# Side-chain requirements of a nanobody against ribonuclease VapC

The site on ribonuclease VapC from Planctomycetota posed a problem of mixed chemistry. Its mostly helical surface placed aromatic and aliphatic side chains among serines, arginines and several carboxylates, so a binder had to cover nonpolar groups while accommodating the charges around them.

Target sequence: MIVVDASVAAKWLLPEAGEQEAQALLDSEERLAAPESIRIEVAGAVIKRYRSGKLEETDARSRCAFWQSLIDSRLQLFPVEALFDRAMALAFQLKHGLPDCLYLAAAGDIGAGLITADRTLFERGKAVHERITLLAGVDPH

Starting nanobody sequence: QVQLVESGGGLVQPGRSLRLSCAASGYTSSFIFFAWYRQAPGKQRELVASILQGRTRNYADSVKGRFTISRDNGKNTVYLQMNSLKPEDTAVYYCNVNFEDYWGQGTQVTVSS

Predicted complex (target, then binder):
């Protein structure tokens, strides 16, 4: 079981650098997990593209429907309230944003690896989680 | 390697019908989502129709009621039935799987008297 964050999951809906590597996670037999907050974070990224005129309404609705299907079929979600106190402690310890610390808390609780495309989370998260990996293919050349 | 082959385009008069096909091959991933996009000269590619898990369909307002997306059961083939065609439907039509950045050559649809 592997915890993925919103930076990885967003690549399934909004292709960019690292999209092929993120797709490989979906194609694997590995169970994927996340805090339930990922539901809003990833859908929010699609809605942001719609609001800025980068996606038309029908396209944005289709991407959100696909996201709901991926959640239902591929992700095990963990309640935010079960992670909150530990995520808060990590946010203070690492001087890092609370939403990202929910992913660290989830990975720690279930003894899983964490894959992120966020270099800052990767660099800071190493201090508390040995099994943190930066998604390949996300670095500019 | 993934390949998408669109077919069924052509030159037709307004009010006529066409049926487009997309054959998907070389996939190692699950096909959950199919879409048809179109691109007219000088315009950006736009989503026309989509089908999720073979059941849930979405359409652009400009084609709703005239176009129908469907999928062969157990096959990686998706169709676009285009009825009551209008000159503004003139474009190259592309299929897409799971919003991946893989595109075929497309199939030209031209609606002209």

All structures and effects on binding were computed, not measured, and may be mistaken.

In the starting model, binder residues I32 and F33 (CDR1), L52 (CDR2), and N98 and F99 (CDR3) gathered around target F66, while framework residues Y37 and L47 met target D59. Each design was made from, and compared with, the best design up to that point, called the reference. All mutations were in the binder.

1. Y59Q was predicted to render the binder less potent at binding the target. In CDR2, Y59 had only grazed target T58, and the glutamine variant could not be placed reliably. So light a contact did not explain the loss. Tyrosine was retained.

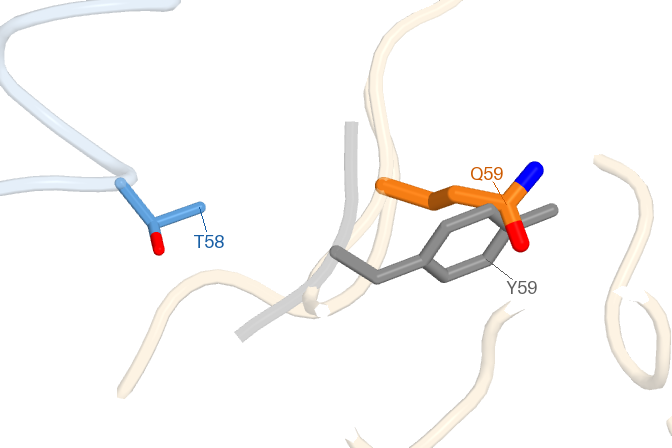
Y59Q beside target T58, with the old side chain in gray, the new one in orange and target residues in blue. Each close-up shows one of several predicted models, with close polar atoms joined by dashes; the text counts only contacts that most of the models share.

2. With S29G, predicted binding was essentially unaffected. Serine and glycine at this CDR1 position both made marginal contact with target D27, suggesting that the hydroxyl contributed little. The starting design remained the reference.

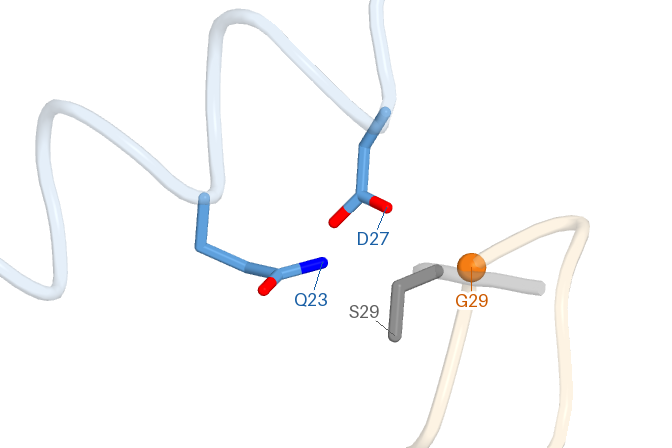
S29G with target Q23 and D27.

3. Versus the reference, the L52N+E100I design was predicted to be the stronger binder. L52 had rested against target A65, F66 and S69, whereas N52 formed a hydrogen bond to that serine. In CDR3, I100 kept the contact with target Q23 but shed a negative charge, which may have suited an acidic neighborhood. Binder Y27 also gained a hydrogen bond to target Q23, and binder E46 was no longer close to the like charge of target E56. The contributions of the two mutations could not be separated, and both were carried forward.

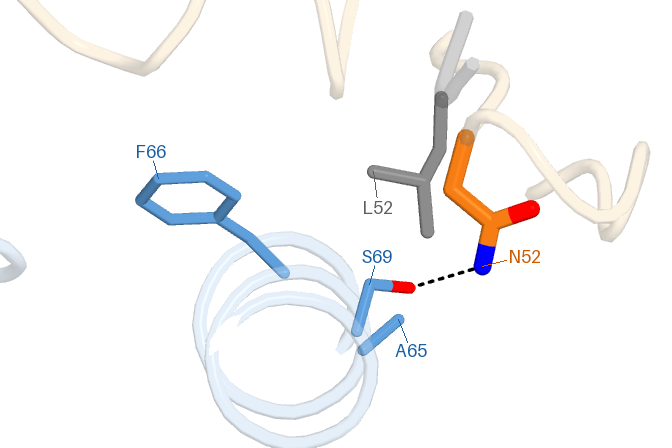
L52N with target A65, F66 and S69.

4. S29G, repeated in the new reference, left the modelled binder neither more nor less potent. Here S29 had a hydrogen bond to target D27, which glycine reduced to a faint contact. The bond was apparently worth little, as is common where water competes for polar groups. Serine stayed.

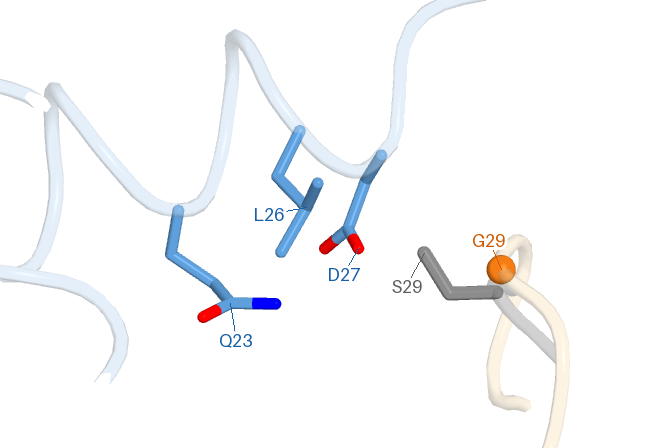
S29G with target Q23, L26 and D27.

5. In the case of S29E, computed binding suffered. Glutamate lay against target L26 and formed a salt bridge with target R74, but it replaced the hydrogen bond to target D27 with a close approach of two carboxylates. Since glycine had lost that bond harmlessly, repulsion was the likelier cause. The mutation was dropped.

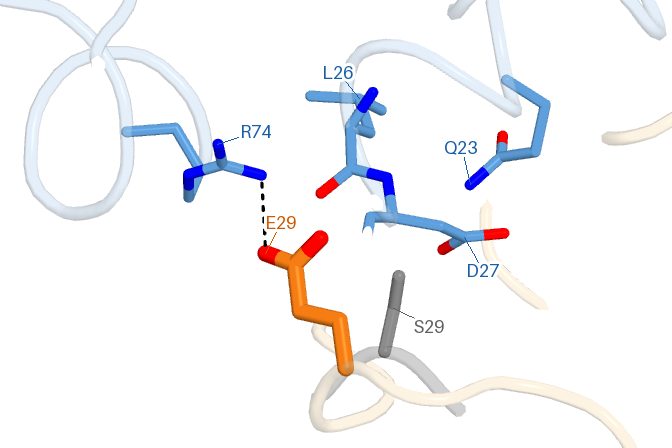
S29E with target Q23, L26, D27 and R74.

6. Compared with the reference, the R57T design was expected to bind more strongly. Neither side chain at this CDR2 position touched the target consistently. Elsewhere, binder F31 gained packing against target L70 and R74, and binder Y37 gained a hydrogen bond to target D59. Binder I32 left target F66, and the backbone of binder Y59 lost a hydrogen bond to target T58. The benefit was presumably indirect, and this design became the reference.

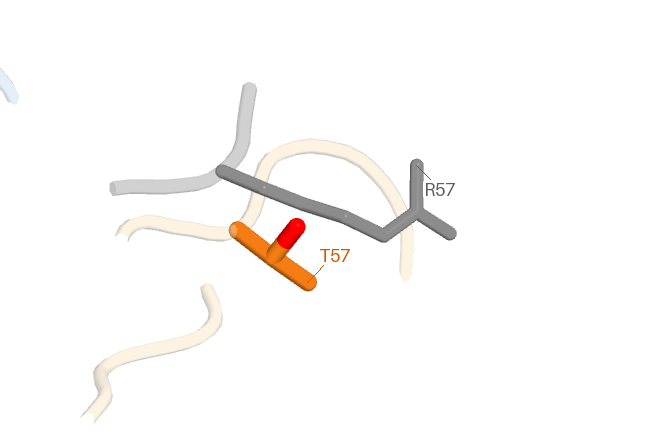
R57T, with no target residue near enough to be drawn.

7. The reversion N52L made the binder less potent in the prediction. N52 by now only brushed target S69, whereas leucine packed against target F66 and S69, and binder F31 lost its contact with target R74. More local packing was therefore no guarantee of improvement, possibly because it disturbed the fit nearby. Asparagine was kept.

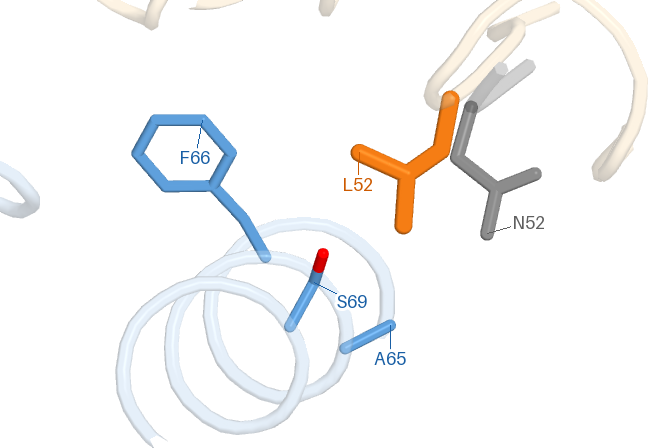
N52L with target A65, F66 and S69.

8. With F99W, predicted binding suffered severely. F99 had been seated against target S62, R63 and F66. Tryptophan kept the latter two and reached target L13 and P15, but lost the serine. The larger ring probably fitted this space poorly despite its longer reach, and it was not adopted.

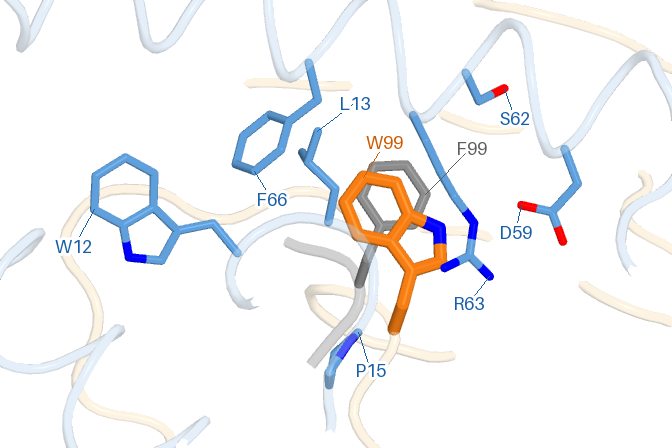
F99W with target W12, L13, P15, D59, S62, R63 and F66.

9. Against the reference, the F99Q design was computed to be by far the weaker binder. No dependable bound arrangement emerged, so its contacts were unknown. A flexible polar amide was presumably a poor substitute for a phenyl ring lying against target R63 and F66. The reference was unchanged.

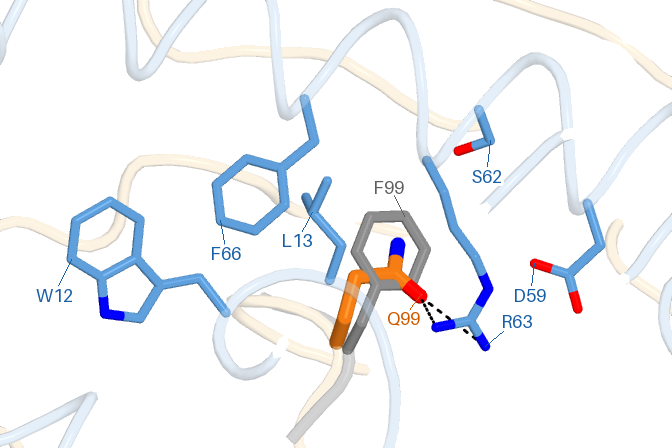
F99Q with target W12, L13, D59, S62, R63 and F66.

10. F99M was predicted to render the binder much less potent. Methionine touched target S62, R63 and F66, as phenylalanine had, but the surrounding interface shifted. Binder I32 gained contact with target F66 and S69, and binder N52 hydrogen-bonded to that serine. Meanwhile, binder F31 left target L70 and R74, and binder Y37 lost its hydrogen bond to target D59. Together, the three substitutions suggested that position 99 needed the size and flat shape of phenylalanine as well as its hydrophobicity. F99 was retained.

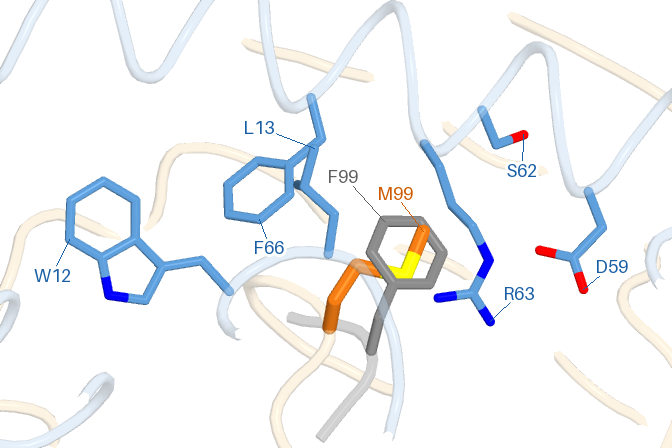
F99M with target W12, L13, D59, S62, R63 and F66.

11. For I100P, modelled binding deteriorated sharply. I100 had made only a glancing contact with target P15, and the variant had no reliable placement. Proline restricts the backbone and removes an amide hydrogen, so it may have distorted CDR3 next to binder F99. Isoleucine stayed.

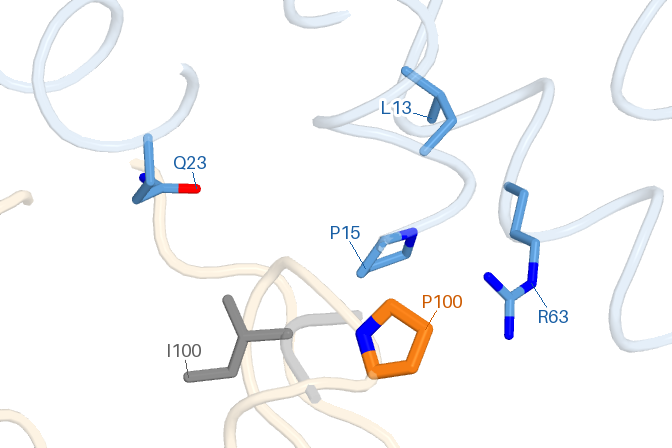
I100P laid onto the earlier design's pose, with target L13, P15, Q23 and R63.

12. Relative to the reference, the N58D design was the stronger predicted binder. In CDR2, N58 had scarcely reached target S62 and A65, whereas aspartate packed against target T58 and formed a salt bridge with target R61. This charge pairing plausibly outweighed a lost contact between binder F31 and target R74. The mutation was carried forward.

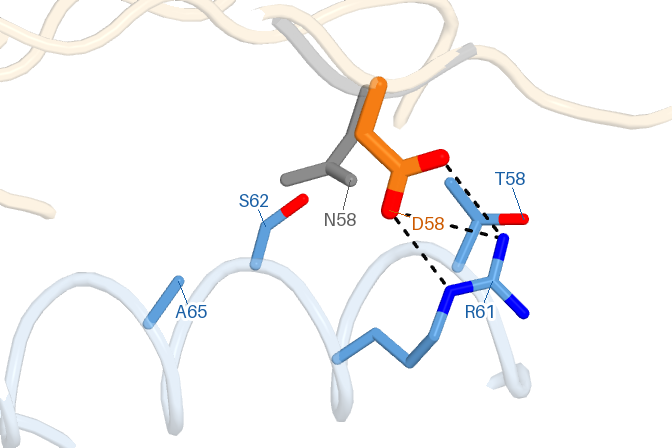
N58D with target T58, R61, S62 and A65.

13. S29V+F31M+D58F lowered the binder's expected potency. V29 lay against target L26 and D27, where serine had only skimmed the latter. M31 lost the packing of F31 against target F66 and L70. F58 contacted target R61 and A65 but gave up the salt bridge and the contact with target T58. The losses at either position 31 or 58 could have been responsible, and none of the mutations was kept.

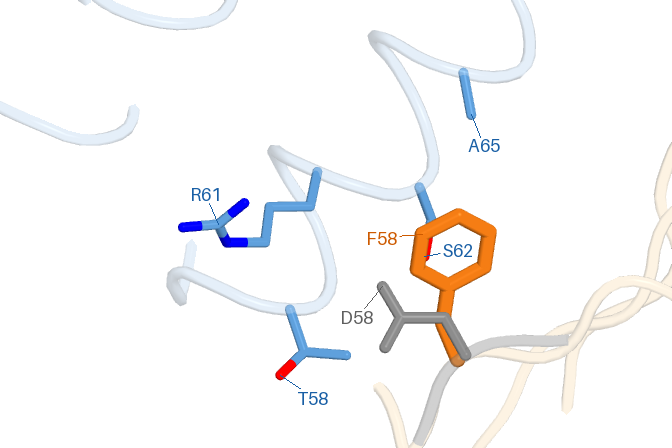
D58F with target T58, R61, S62 and A65.

14. With Y27R+F31D+F33R, computed binding suffered greatly. Binder Y27 had hydrogen-bonded to target Q23, while binder F31 and F33 together had covered target S62, A65, F66 and L70. The variant could not be positioned with confidence. Charged groups facing a largely nonpolar patch were a likely cause, although no single mutation was isolated. The reference stood.

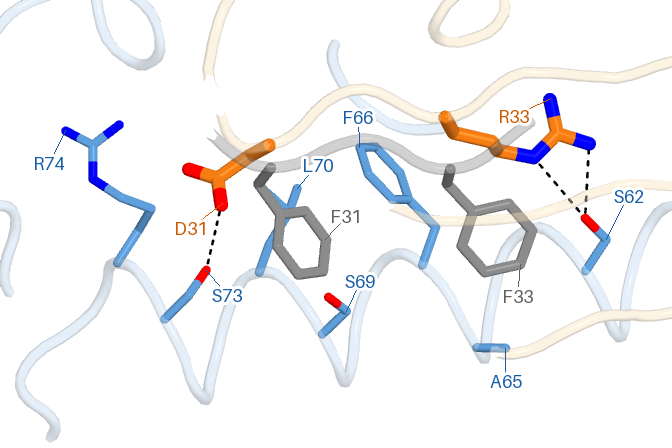
F33R and F31D with target S62, A65, F66, S69, L70, S73 and R74.

15. Versus the reference, the D101N design was predicted to bind more tightly. In CDR3, D101 had sat close to the like charge of target E19. Asparagine, similar in size but neutral, hydrogen-bonded to that glutamate and packed against it and target P15. Turning repulsion into a polar bond probably explained the gain, even though binder F33 lost contact with target S62. This design became the reference.

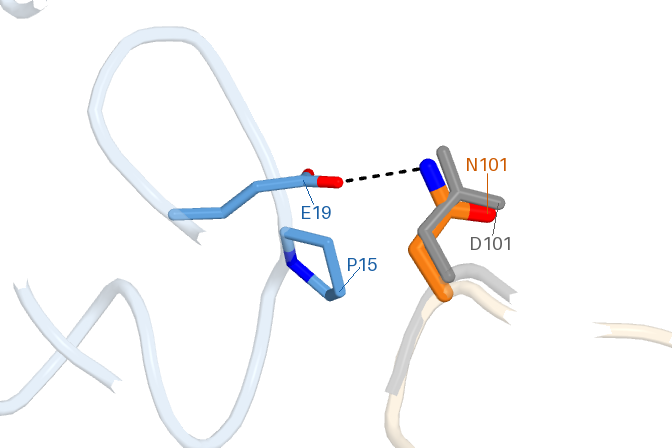
D101N with target P15 and E19.

16. F33L+N52L+T56S rendered the modelled binder more potent. F33 had touched target A65 and F66, whereas L33 touched only the latter. L52 took over target A65, where N52 had lacked a steady contact, and position 56 made no lasting contact before or after. Because N52L alone had been unfavorable in design 7, the smaller residue at position 33 may have made room for it, but this was not tested separately. All three mutations were kept.

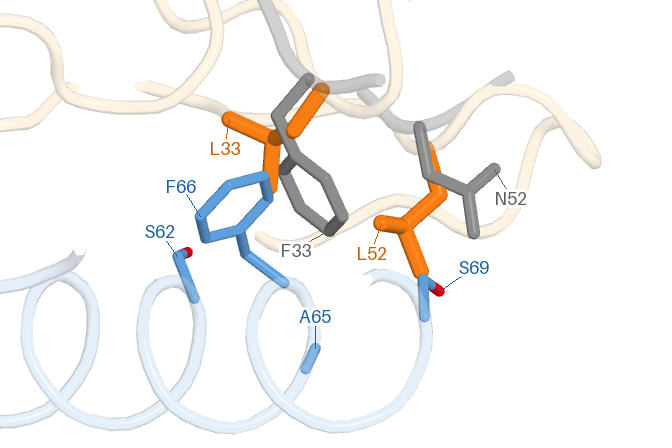
F33L and N52L with target S62, A65, F66 and S69.

Design 16 was the best overall, with a confidently modelled interface and far better predicted binding than the start. Its net mutations were F33L+T56S+R57T+N58D+E100I+D101N, position 52 having returned to leucine.

Final nanobody sequence: QVQLVESGGGLVQPGRSLRLSCAASGYTSSFILFAWYRQAPGKQRELVASILQGRSTDYADSVKGRFTISRDNGKNTVYLQMNSLKPEDTAVYYCNVNFINYWGQGTQVTVSS

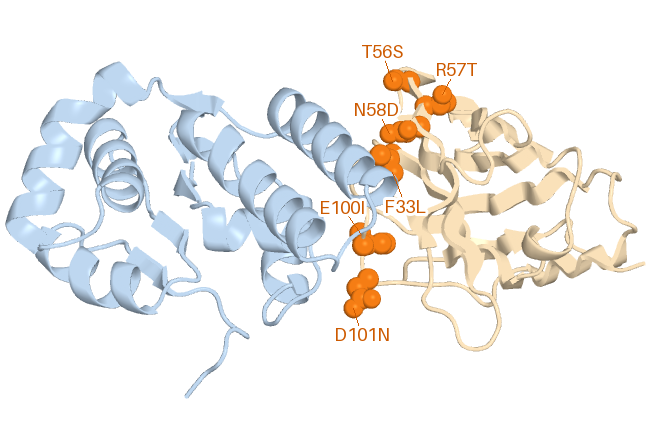
The final complex, with the target in pale blue, the binder in pale orange and side chains that differ from the start as orange spheres.

Overall, the predictions favored a largely nonpolar core around target F66. Its most clearly required member was binder F99, where larger, polar and flexible replacements all fared far worse. Binder I32, L33 and N98 completed the cover, with L52 on target A65, although the value of that leucine appeared to depend on its neighbors. Around the core, binder Y27, Y37 and S50 supplied hydrogen bonds to target Q23, to target D59 and R63, and to target S62, respectively.

At the edges, the predictions favored a neutral amide at binder position 101 beside target E19, and a small uncharged residue at position 29 beside target D27. They also favored aspartate at position 58, though its salt bridge to target R61 was absent from the final model. Binder T57 and Y59 were preferred for reasons that direct contacts did not reveal. The changes to avoid were carboxylates next to target E19 or D27, proline at binder position 100, and the joint replacement of the CDR1 aromatics with charged residues.